Mutations in a two-helix minibinder against a Pseudomonadota oxidoreductase

The binder covered a largely helical surface, with adjoining loops, where aromatic and charged side chains lay close together. This surface belonged to a Pseudomonadota oxidoreductase probably involved in sulfite reduction.

Target sequence: MSKLIKDGAIVDDTWTLLAKPEADAISAEVPAGQVIVPLSVWNAQKDSLQARTDIGVWLDSDESAEQIGEDAKRFPVIAVNFPLFMDGRAFSSARLLRERYGFTGELRAIGNFIRDQLCYLRRCGVNAFAFANSETSLEEAVKSLNDFQEYYQASVDQPLPLFRRRA

Starting binder: NEYEFALLILEDMIPGFQYKIDKYSAMLERGEGDEREVREELSRAMYLKSFVRAQYMLTMYEYENQ

Predicted starting complex, target first:
């Protein structure tokens, strides 16, 4: 059973992450159960998938949260992908889903993000973290949610980081 | 836009990694913690700071040329 970090705790992951289809998105098989589908599959198969309550969607870093738009509210899980940890666009998608589209479900980071980014992702509204790298120590990663508390406490006369104040 | 927010995130990460570098460097000087683990964390922080700085410059270039 795979595990992830959700709301500061290590929990079992009951979701299946569906890869982007190599062929067309209409032909992609979406299995039964809790499945997080690529945006292209959601868009191509929305008529059949919208009847299910166990479908999440994931955005790649070059896919805008605006393409989900007001449909965000229908998903129990929305994931944002990091092809590489230094790709900062997933942070923007997370912020828009929470702030503009009012998403209140599980907002999940997936892919190649690193434990040092968890505190920044949380500030953007991410509450779940599923590392692609199975070698990542989830215990060490949970501790990293509190990275920089000492740094920000030492700078008590400075305002919160700009993105958090605007969030 | 997405570039502006990405730049803000990357900009905030750089001093965060510098804080880690300073923290672990001081721990080594004082012999605090497990030496191997502290050296690994220091090396990791230095490495990641370099990558984040490089990504900041690339993102700035893309932003300026959009």
């Amino acid at each position: 059973m795979s595990k992830l970090i959700k709301d500061g705790a290590i929990v079992d992951d009951t979701w299946t992450l569906l890869a982007k289809p190599e062929a067309d998105a209409i032909s992609a098989e979406v299995p039964a159960g809790q499945v997080i589908v690529p945006l292209s599959v959601w868009n191509a198969q929305k008529d059949s998938l919208q009847a299910r309550t166990d479908i999440g969607v994931w955005l790649d870093s070059d896919e805008s949260a605006e393409q989900i738009g007001e449909d965000a509210k229908r998903f129990p899980v929305i994931a944002v992908n990091f092809p590489l940890f230094m790709d900062g666009r997933a942070f923007s998608s997370a912020r828009l889903l929470r702030e503009r589209y009012g998403f209140t479900g599980e907002l999940r980071a997936i892919g190649n993000f690193i434990r040092d980014q968890l505190c920044y992702l949380r500030r953007c509204g991410v509450n779940a973290f599923a590392f692609a790298n199975s070698e990542t120590s989830l215990e060490e990663a949970v501790k990293s949610l509190n990275d920089f508390q000492e740094y920000y406490q030492a700078s008590v006369d400075q305002p919160l980081p700009l993105f958090r104040r605007r969030a | 836009n997405e570039y502006e927010f990405a730049l803000l995130i990357l900009e905030d990460m750089i001093p965060g990694f510098q804080y880690k570098i300073d923290k672990y460097s001081a721990m080594l000087e004082r012999g605090e913690g497990d030496e191997r683990e502290v050296r690994e964390e220091l090396s990791r922080a230095m490495y990641l700071k370099s990558f984040v700085r490089a990504q900041y410059m690339l993102t700035m270039y893309e932003y300026e040329n959009q």

The structures were modeled, so every effect on binding is a prediction, not a measurement. Each trial mutated the best design so far, called the reference. Residues numbered up to 58 below are the binder's, and higher numbers are the target's.

1. Glycine in place of Met13, aspartate in place of Arg44 and methionine in place of Gln55 sent computed binding sharply down. Met13 had rested against Tyr120, Gln55 against Met86, and Arg44 had paired with Asp116. The mutant could not be placed reliably, though setting one acid opposite another plausibly contributed.

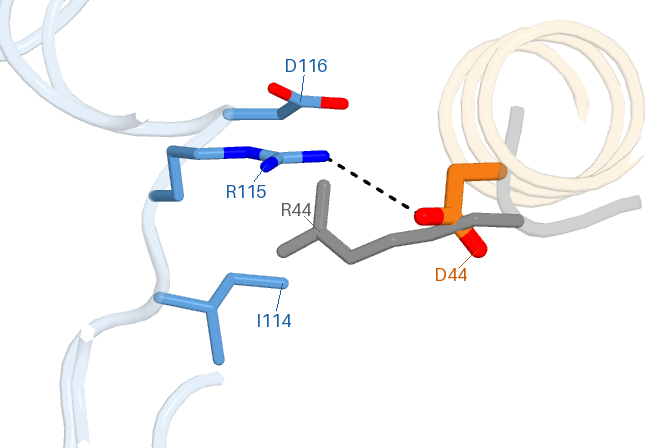
Aspartate (new, orange) in place of Arg44 (old, gray), with target Ile114, Arg115 and Asp116 (blue). These views use one predicted model apiece and draw its polar contacts as dashes; the discussion ignores those that don't recur across predictions.

2. Tyrosine in place of Leu10 raised computed binding and became the reference. Leucine on this first helix had only grazed target Met86. Tyrosine lay against it and hydrogen-bonded to its backbone, suggesting that greater reach and a polar tip suited this loop.

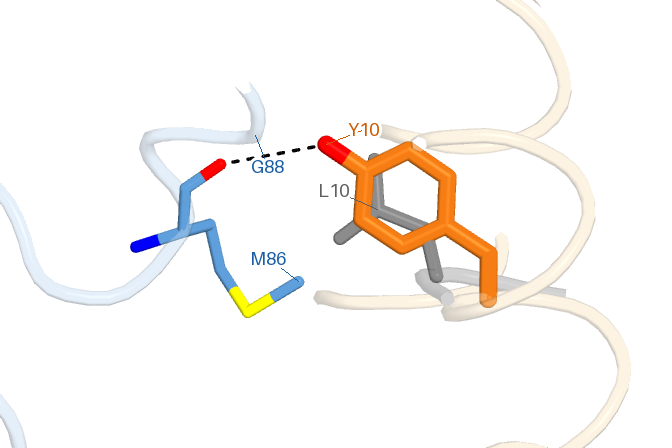
Tyrosine in place of Leu10, with target Met86 and Gly88.

3. Isoleucine in place of Phe5, glycine in place of Asp12 and arginine in place of Glu41 were expected to hurt. No dependable complex emerged. The mutations removed a ring nestled among Phe91, Ser92, Arg95 and Cys124, along with acids paired with Arg123 and Arg115, and any of these losses could have mattered.

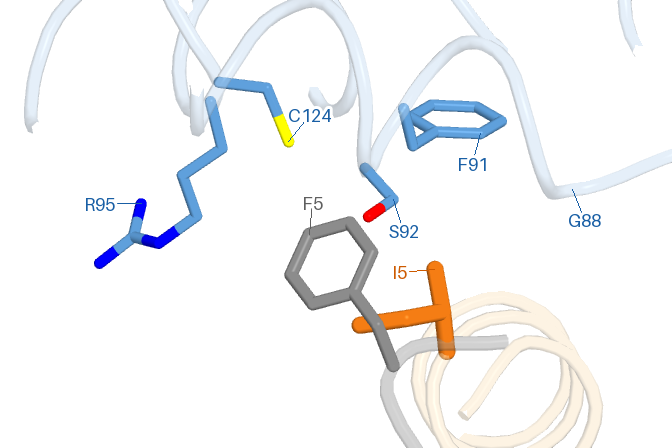
Isoleucine in place of Phe5, with target Phe91, Ser92, Arg95 and Cys124.

4. With asparagine in place of Lys20, serine in place of Lys23 and tyrosine in place of Phe51, computed binding went down. Tyr51 kept the old ring's contacts, but the lysines' salt bridges to Asp116, Asp147 and Glu150 disappeared and the binder shifted. Short, neutral side chains probably served this acidic patch poorly.

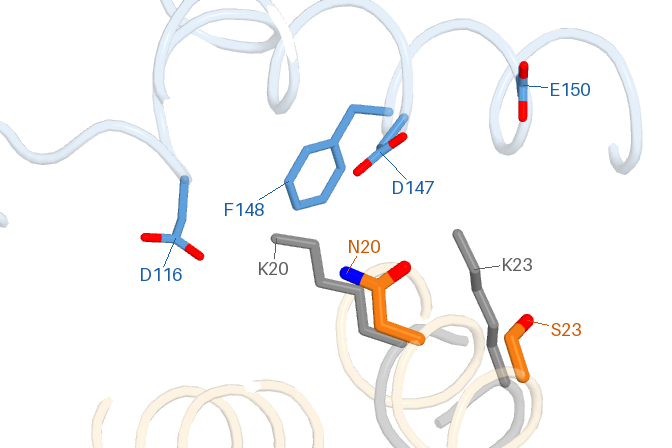
Asparagine and serine in place of Lys20 and Lys23, with target Asp116, Asp147 and Glu150.

5. Glutamate in place of Asp12, arginine in place of Glu40 and leucine in place of Phe51 were expected to help, and all were kept. The longer Glu12 retained the Arg123 salt bridge and added a hydrogen bond to Tyr152. On the second helix, Leu51 touched Phe85 but left Met86, while Arg40 had no lasting partner. This trial could not apportion the credit.

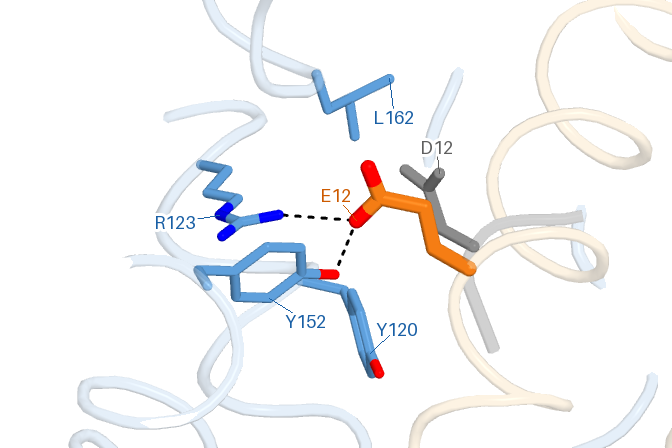
Glutamate in place of Asp12, with target Tyr120, Arg123 and Tyr152.

6. Alanine in place of Glu12, methionine in place of Phe17 and isoleucine in place of Lys20 cut computed binding steeply. All three still touched the target, but position 12 lost its bonds to Arg123 and Tyr152, and position 20 its salt bridges to Asp116 and Asp147. Packing apparently could not replace charge pairing.

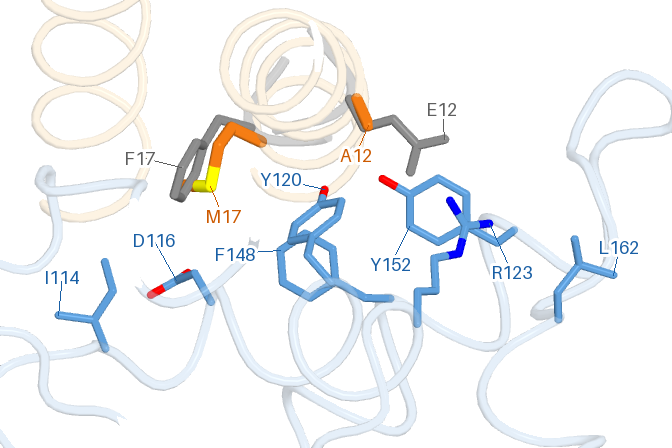
Alanine and methionine in place of Glu12 and Phe17, with target Asp116, Tyr120 and Arg123.

7. With glutamate in place of Pro15, arginine in place of Lys20 and tyrosine in place of Arg44, computed binding fell a long way. Position 15 stayed peripheral. Arg20 kept Asp116 but let go of Asp147 and Phe148, and neutral Tyr44 gave up the salt bridge to Asp116. Glu41 also parted from Arg115, so a thinner charge network was a likely cause.

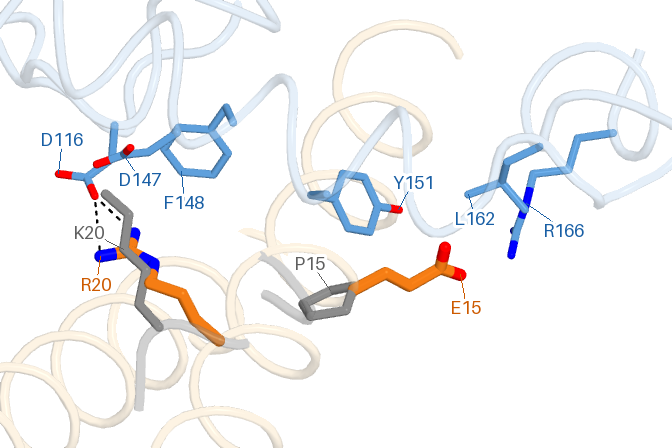
Arginine and glutamate in place of Lys20 and Pro15, with target Asp116, Asp147 and Tyr151.

8. Tryptophan in place of Tyr19, alanine in place of Ser25 and valine in place of Leu48 pushed computed binding up and were carried forward. The broader Trp19 added Glu150 to its contacts with Phe148 and Tyr151. Val48 traded Phe85 and Ile114 for Asp116, and Ala25 stayed off the interface. Phe17 also gained Tyr120 and Phe148, so fuller aromatic packing may have helped.

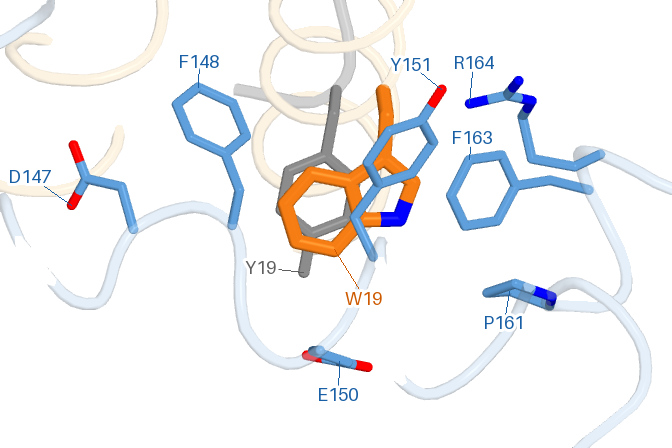
Tryptophan in place of Tyr19, with target Phe148, Glu150 and Tyr151.

9. Tyrosine in place of Leu58 was expected to help and joined the reference. Leucine had made no persistent contact, whereas the ring reached Met86, presumably extending the second helix's hold on that loop. Elsewhere, Tyr3 gained a hydrogen bond to Arg89, while Tyr10 lost its bonds to the target backbone.

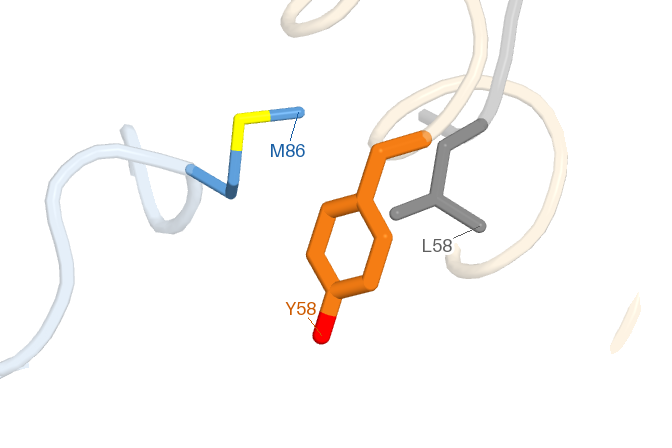
Tyrosine in place of Leu58, with target Met86.

10. Aspartate in place of Glu12 left computed binding about level and was not kept. The shorter acid exchanged Tyr120, Arg123 and Tyr152 for Leu162. A new salt bridge between Glu11 and Arg166 may have compensated.

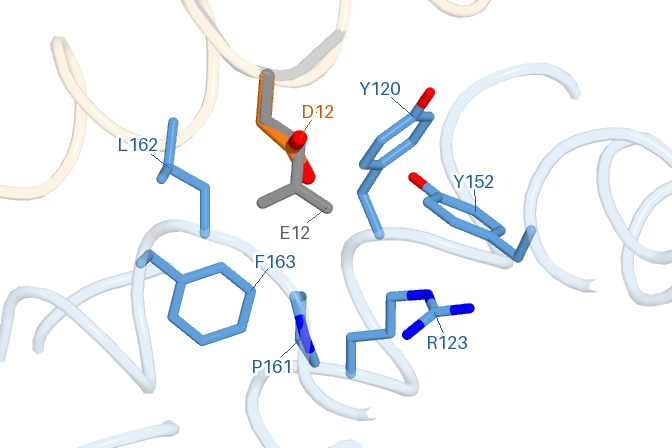
Aspartate in place of Glu12, with target Arg123, Tyr152 and Leu162.

11. Arginine in place of Glu12 and tyrosines in place of Phe17 and Arg44 were expected to hurt badly. The binder's placement was too uncertain to read. Plausibly, Arg12 repelled Arg123 and Tyr44 could not replace the charge pairing with Asp116. The added hydroxyl at 17 might also have disturbed packing against Tyr120 and Phe148.

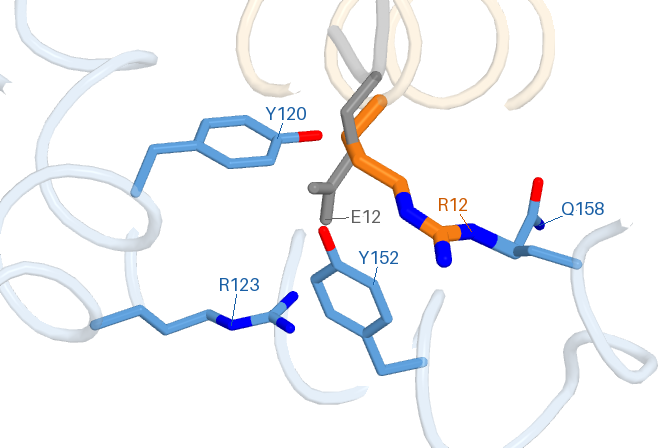
Arginine in place of Glu12, with target Tyr120, Arg123 and Tyr152.

12. With proline in place of Ala6, aspartate in place of Pro15 and leucine in place of Gly16, computed binding hardly moved, and the reference stood. Pro6 still met Gly88, and Asp15 only brushed Tyr151. Leu16 settled against Tyr120, Asp147, Phe148 and Tyr151, where glycine had offered little. Helix strain from proline or the lost bond between Glu12 and Tyr152 may have offset that packing.

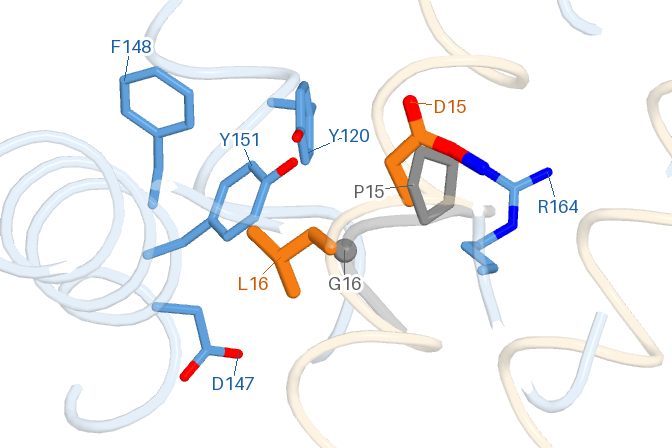
Leucine and aspartate in place of Gly16 and Pro15, with target Tyr120, Phe148 and Tyr151.

13. Leucine in place of Glu12 drove computed binding far down. The contacts with Tyr120, Arg123 and Tyr152 vanished, and the binder moved. Since leucine has similar bulk, this lone mutation suggested that the carboxylate was what counted.

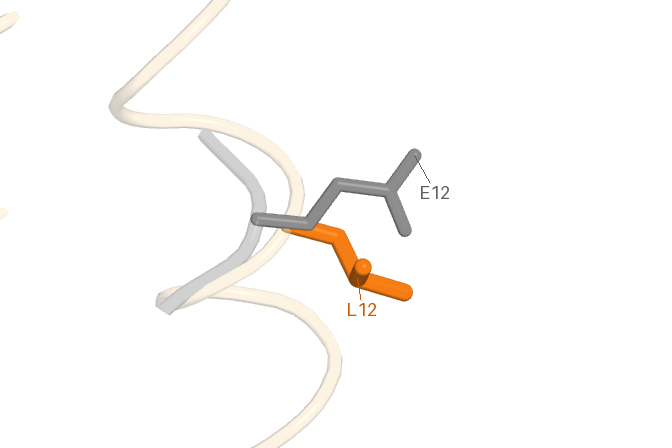
Leucine in place of Glu12, with the old binder laid onto the new pose and no target residue near enough to draw.

14. Glutamine in place of Phe5 was expected to hurt severely. It retained the same neighbors, Phe91, Ser92, Arg95 and Cys124, and even added a backbone hydrogen bond to Ser92. A polar amide was probably a poor substitute for a hydrophobic ring here, being costlier to strip of water.

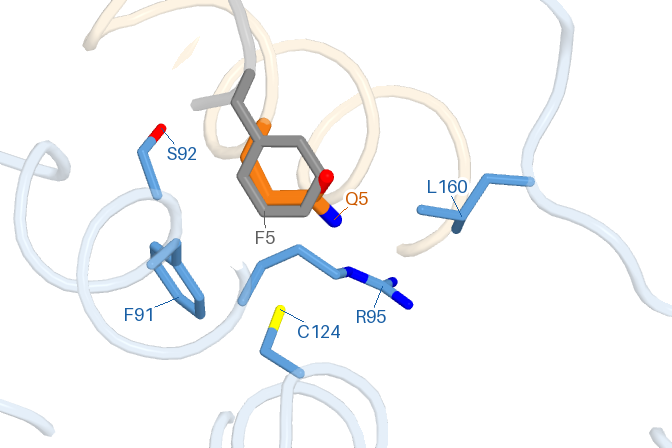
Glutamine in place of Phe5, with target Phe91, Ser92, Arg95 and Cys124.

15. Leucine in place of Phe17, glutamate in place of Arg30 and lysine in place of Val48 lowered computed binding greatly. There was no trustworthy complex to inspect. Arg30 had been off the interface, so suspicion fell on removing the ring beside Tyr120 and Phe148, or introducing charge beside Ile114.

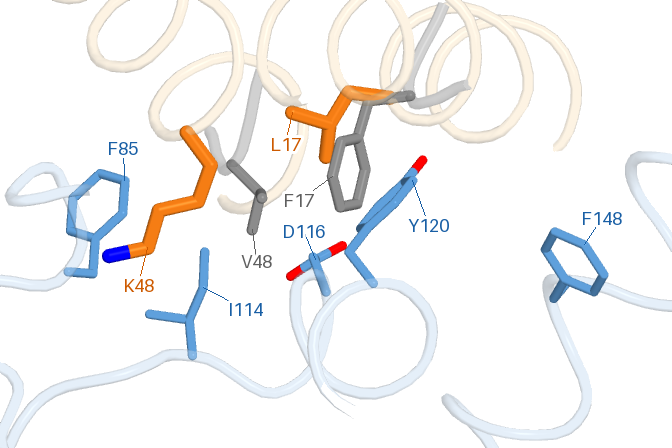
Lysine and leucine in place of Val48 and Phe17, with target Ile114, Tyr120 and Phe148.

16. With arginines in place of Glu2 and Lys20, and tyrosine in place of Gln55, computed binding dropped sharply. Arg2 brought positive charge close to Arg89, which lost its contact with Tyr3. Arg20 abandoned Asp147 and approached Arg115, while Tyr55 lacked glutamine's hydrogen bonds to Gln117 and the Phe85 backbone. Repulsion and lost bonds could both have contributed.

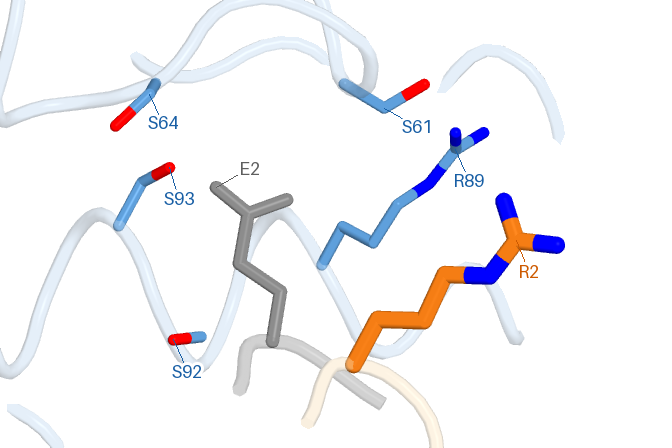
Arginine in place of Glu2, with target Arg89 and Ser92.

17. Glutamine in place of Gly16, tyrosine in place of Arg44 and methionine in place of Gln55 were expected to hurt greatly. Gln16 gained a hydrogen bond to Tyr120, but Tyr44 offered Asp116 a hydrogen bond instead of a salt bridge. Met55 lay against Phe85 and Met86 without glutamine's polar bonds. The new contacts seemed unable to repay those losses.

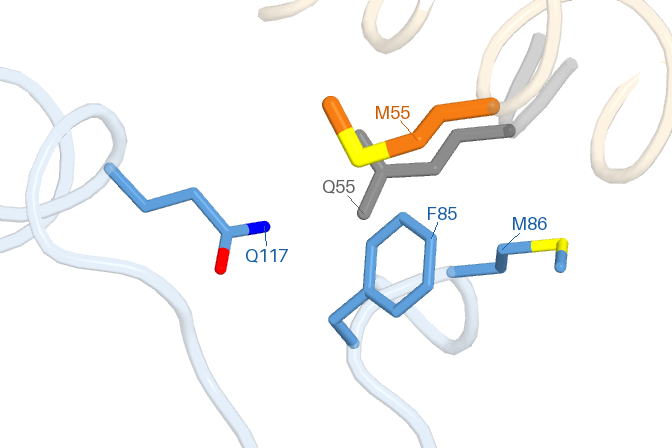
Methionine in place of Gln55, with target Phe85, Met86 and Gln117.

18. Proline in place of Arg30 made no appreciable difference to computed binding and was not adopted. Neither residue engaged the target steadily, which probably explained the tolerance.

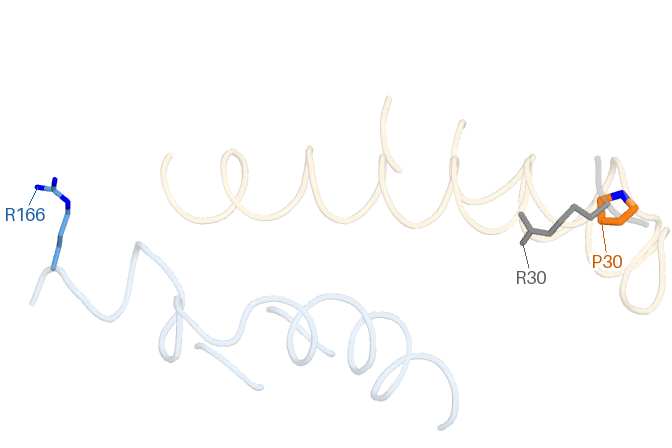
Proline in place of Arg30, with target Arg166.

19. Phenylalanine in place of Leu51 brought computed binding down. The ring touched Met86 as well as Phe85, but nearby Gln55 lost its packing and hydrogen bond with Phe85. The larger side chain may have crowded out its neighbor.

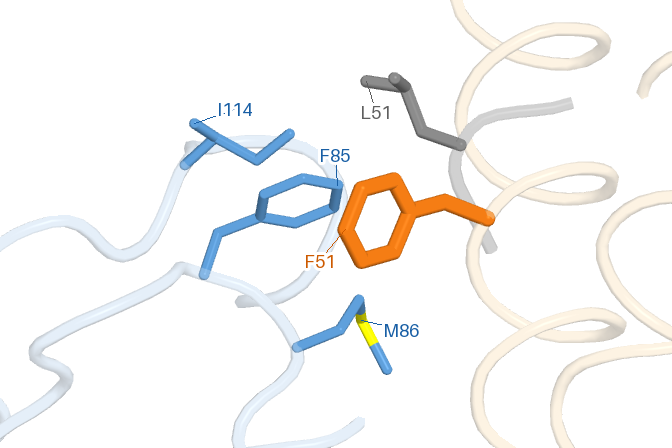
Phenylalanine in place of Leu51, with target Phe85, Met86 and Ile114.

The best design came from trial 9, with computed binding far above the start. Its mutations had introduced Tyr10, Glu12, Trp19, Ala25, Arg40, Val48, Leu51 and Tyr58.

Final binder: NEYEFALLIYEEMIPGFQWKIDKYAAMLERGEGDEREVRRELSRAMYVKSLVRAQYMYTMYEYENQ

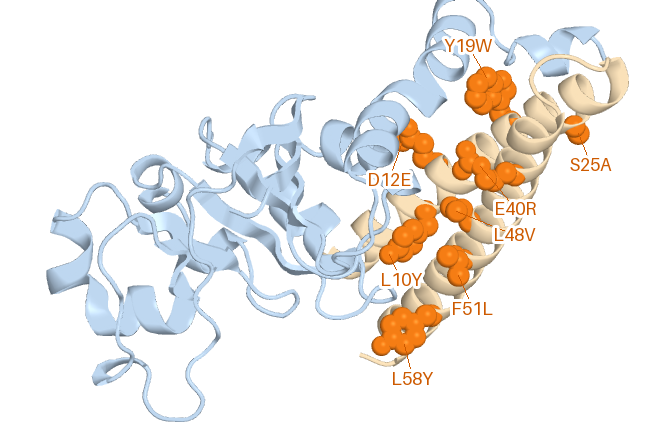
The final complex, with the target pale blue, the binder pale orange and side chains that differ from the start as orange spheres.

On the binder's first helix, the predictions favored a hydrophobic ring at 5 against target Phe91, tyrosine at 10, and an acid of either length at 12. On the second, they favored leucine over phenylalanine at 51 and tyrosine at 58, beside target Phe85 and Met86. Single mutations supported each of these choices.

Less directly, combined mutations favored aromatics at 17 and 19 against Phe148, lysine at 20 for Asp147, arginine at 44 for Asp116, a small hydrophobic residue at 48, and hydrogen-bonding glutamine at 55. The predictions argued against stripping charge from 12, 20 or 44, adding positive charge opposite Arg89 or Arg123, and gaining bulk at the expense of existing polar bonds.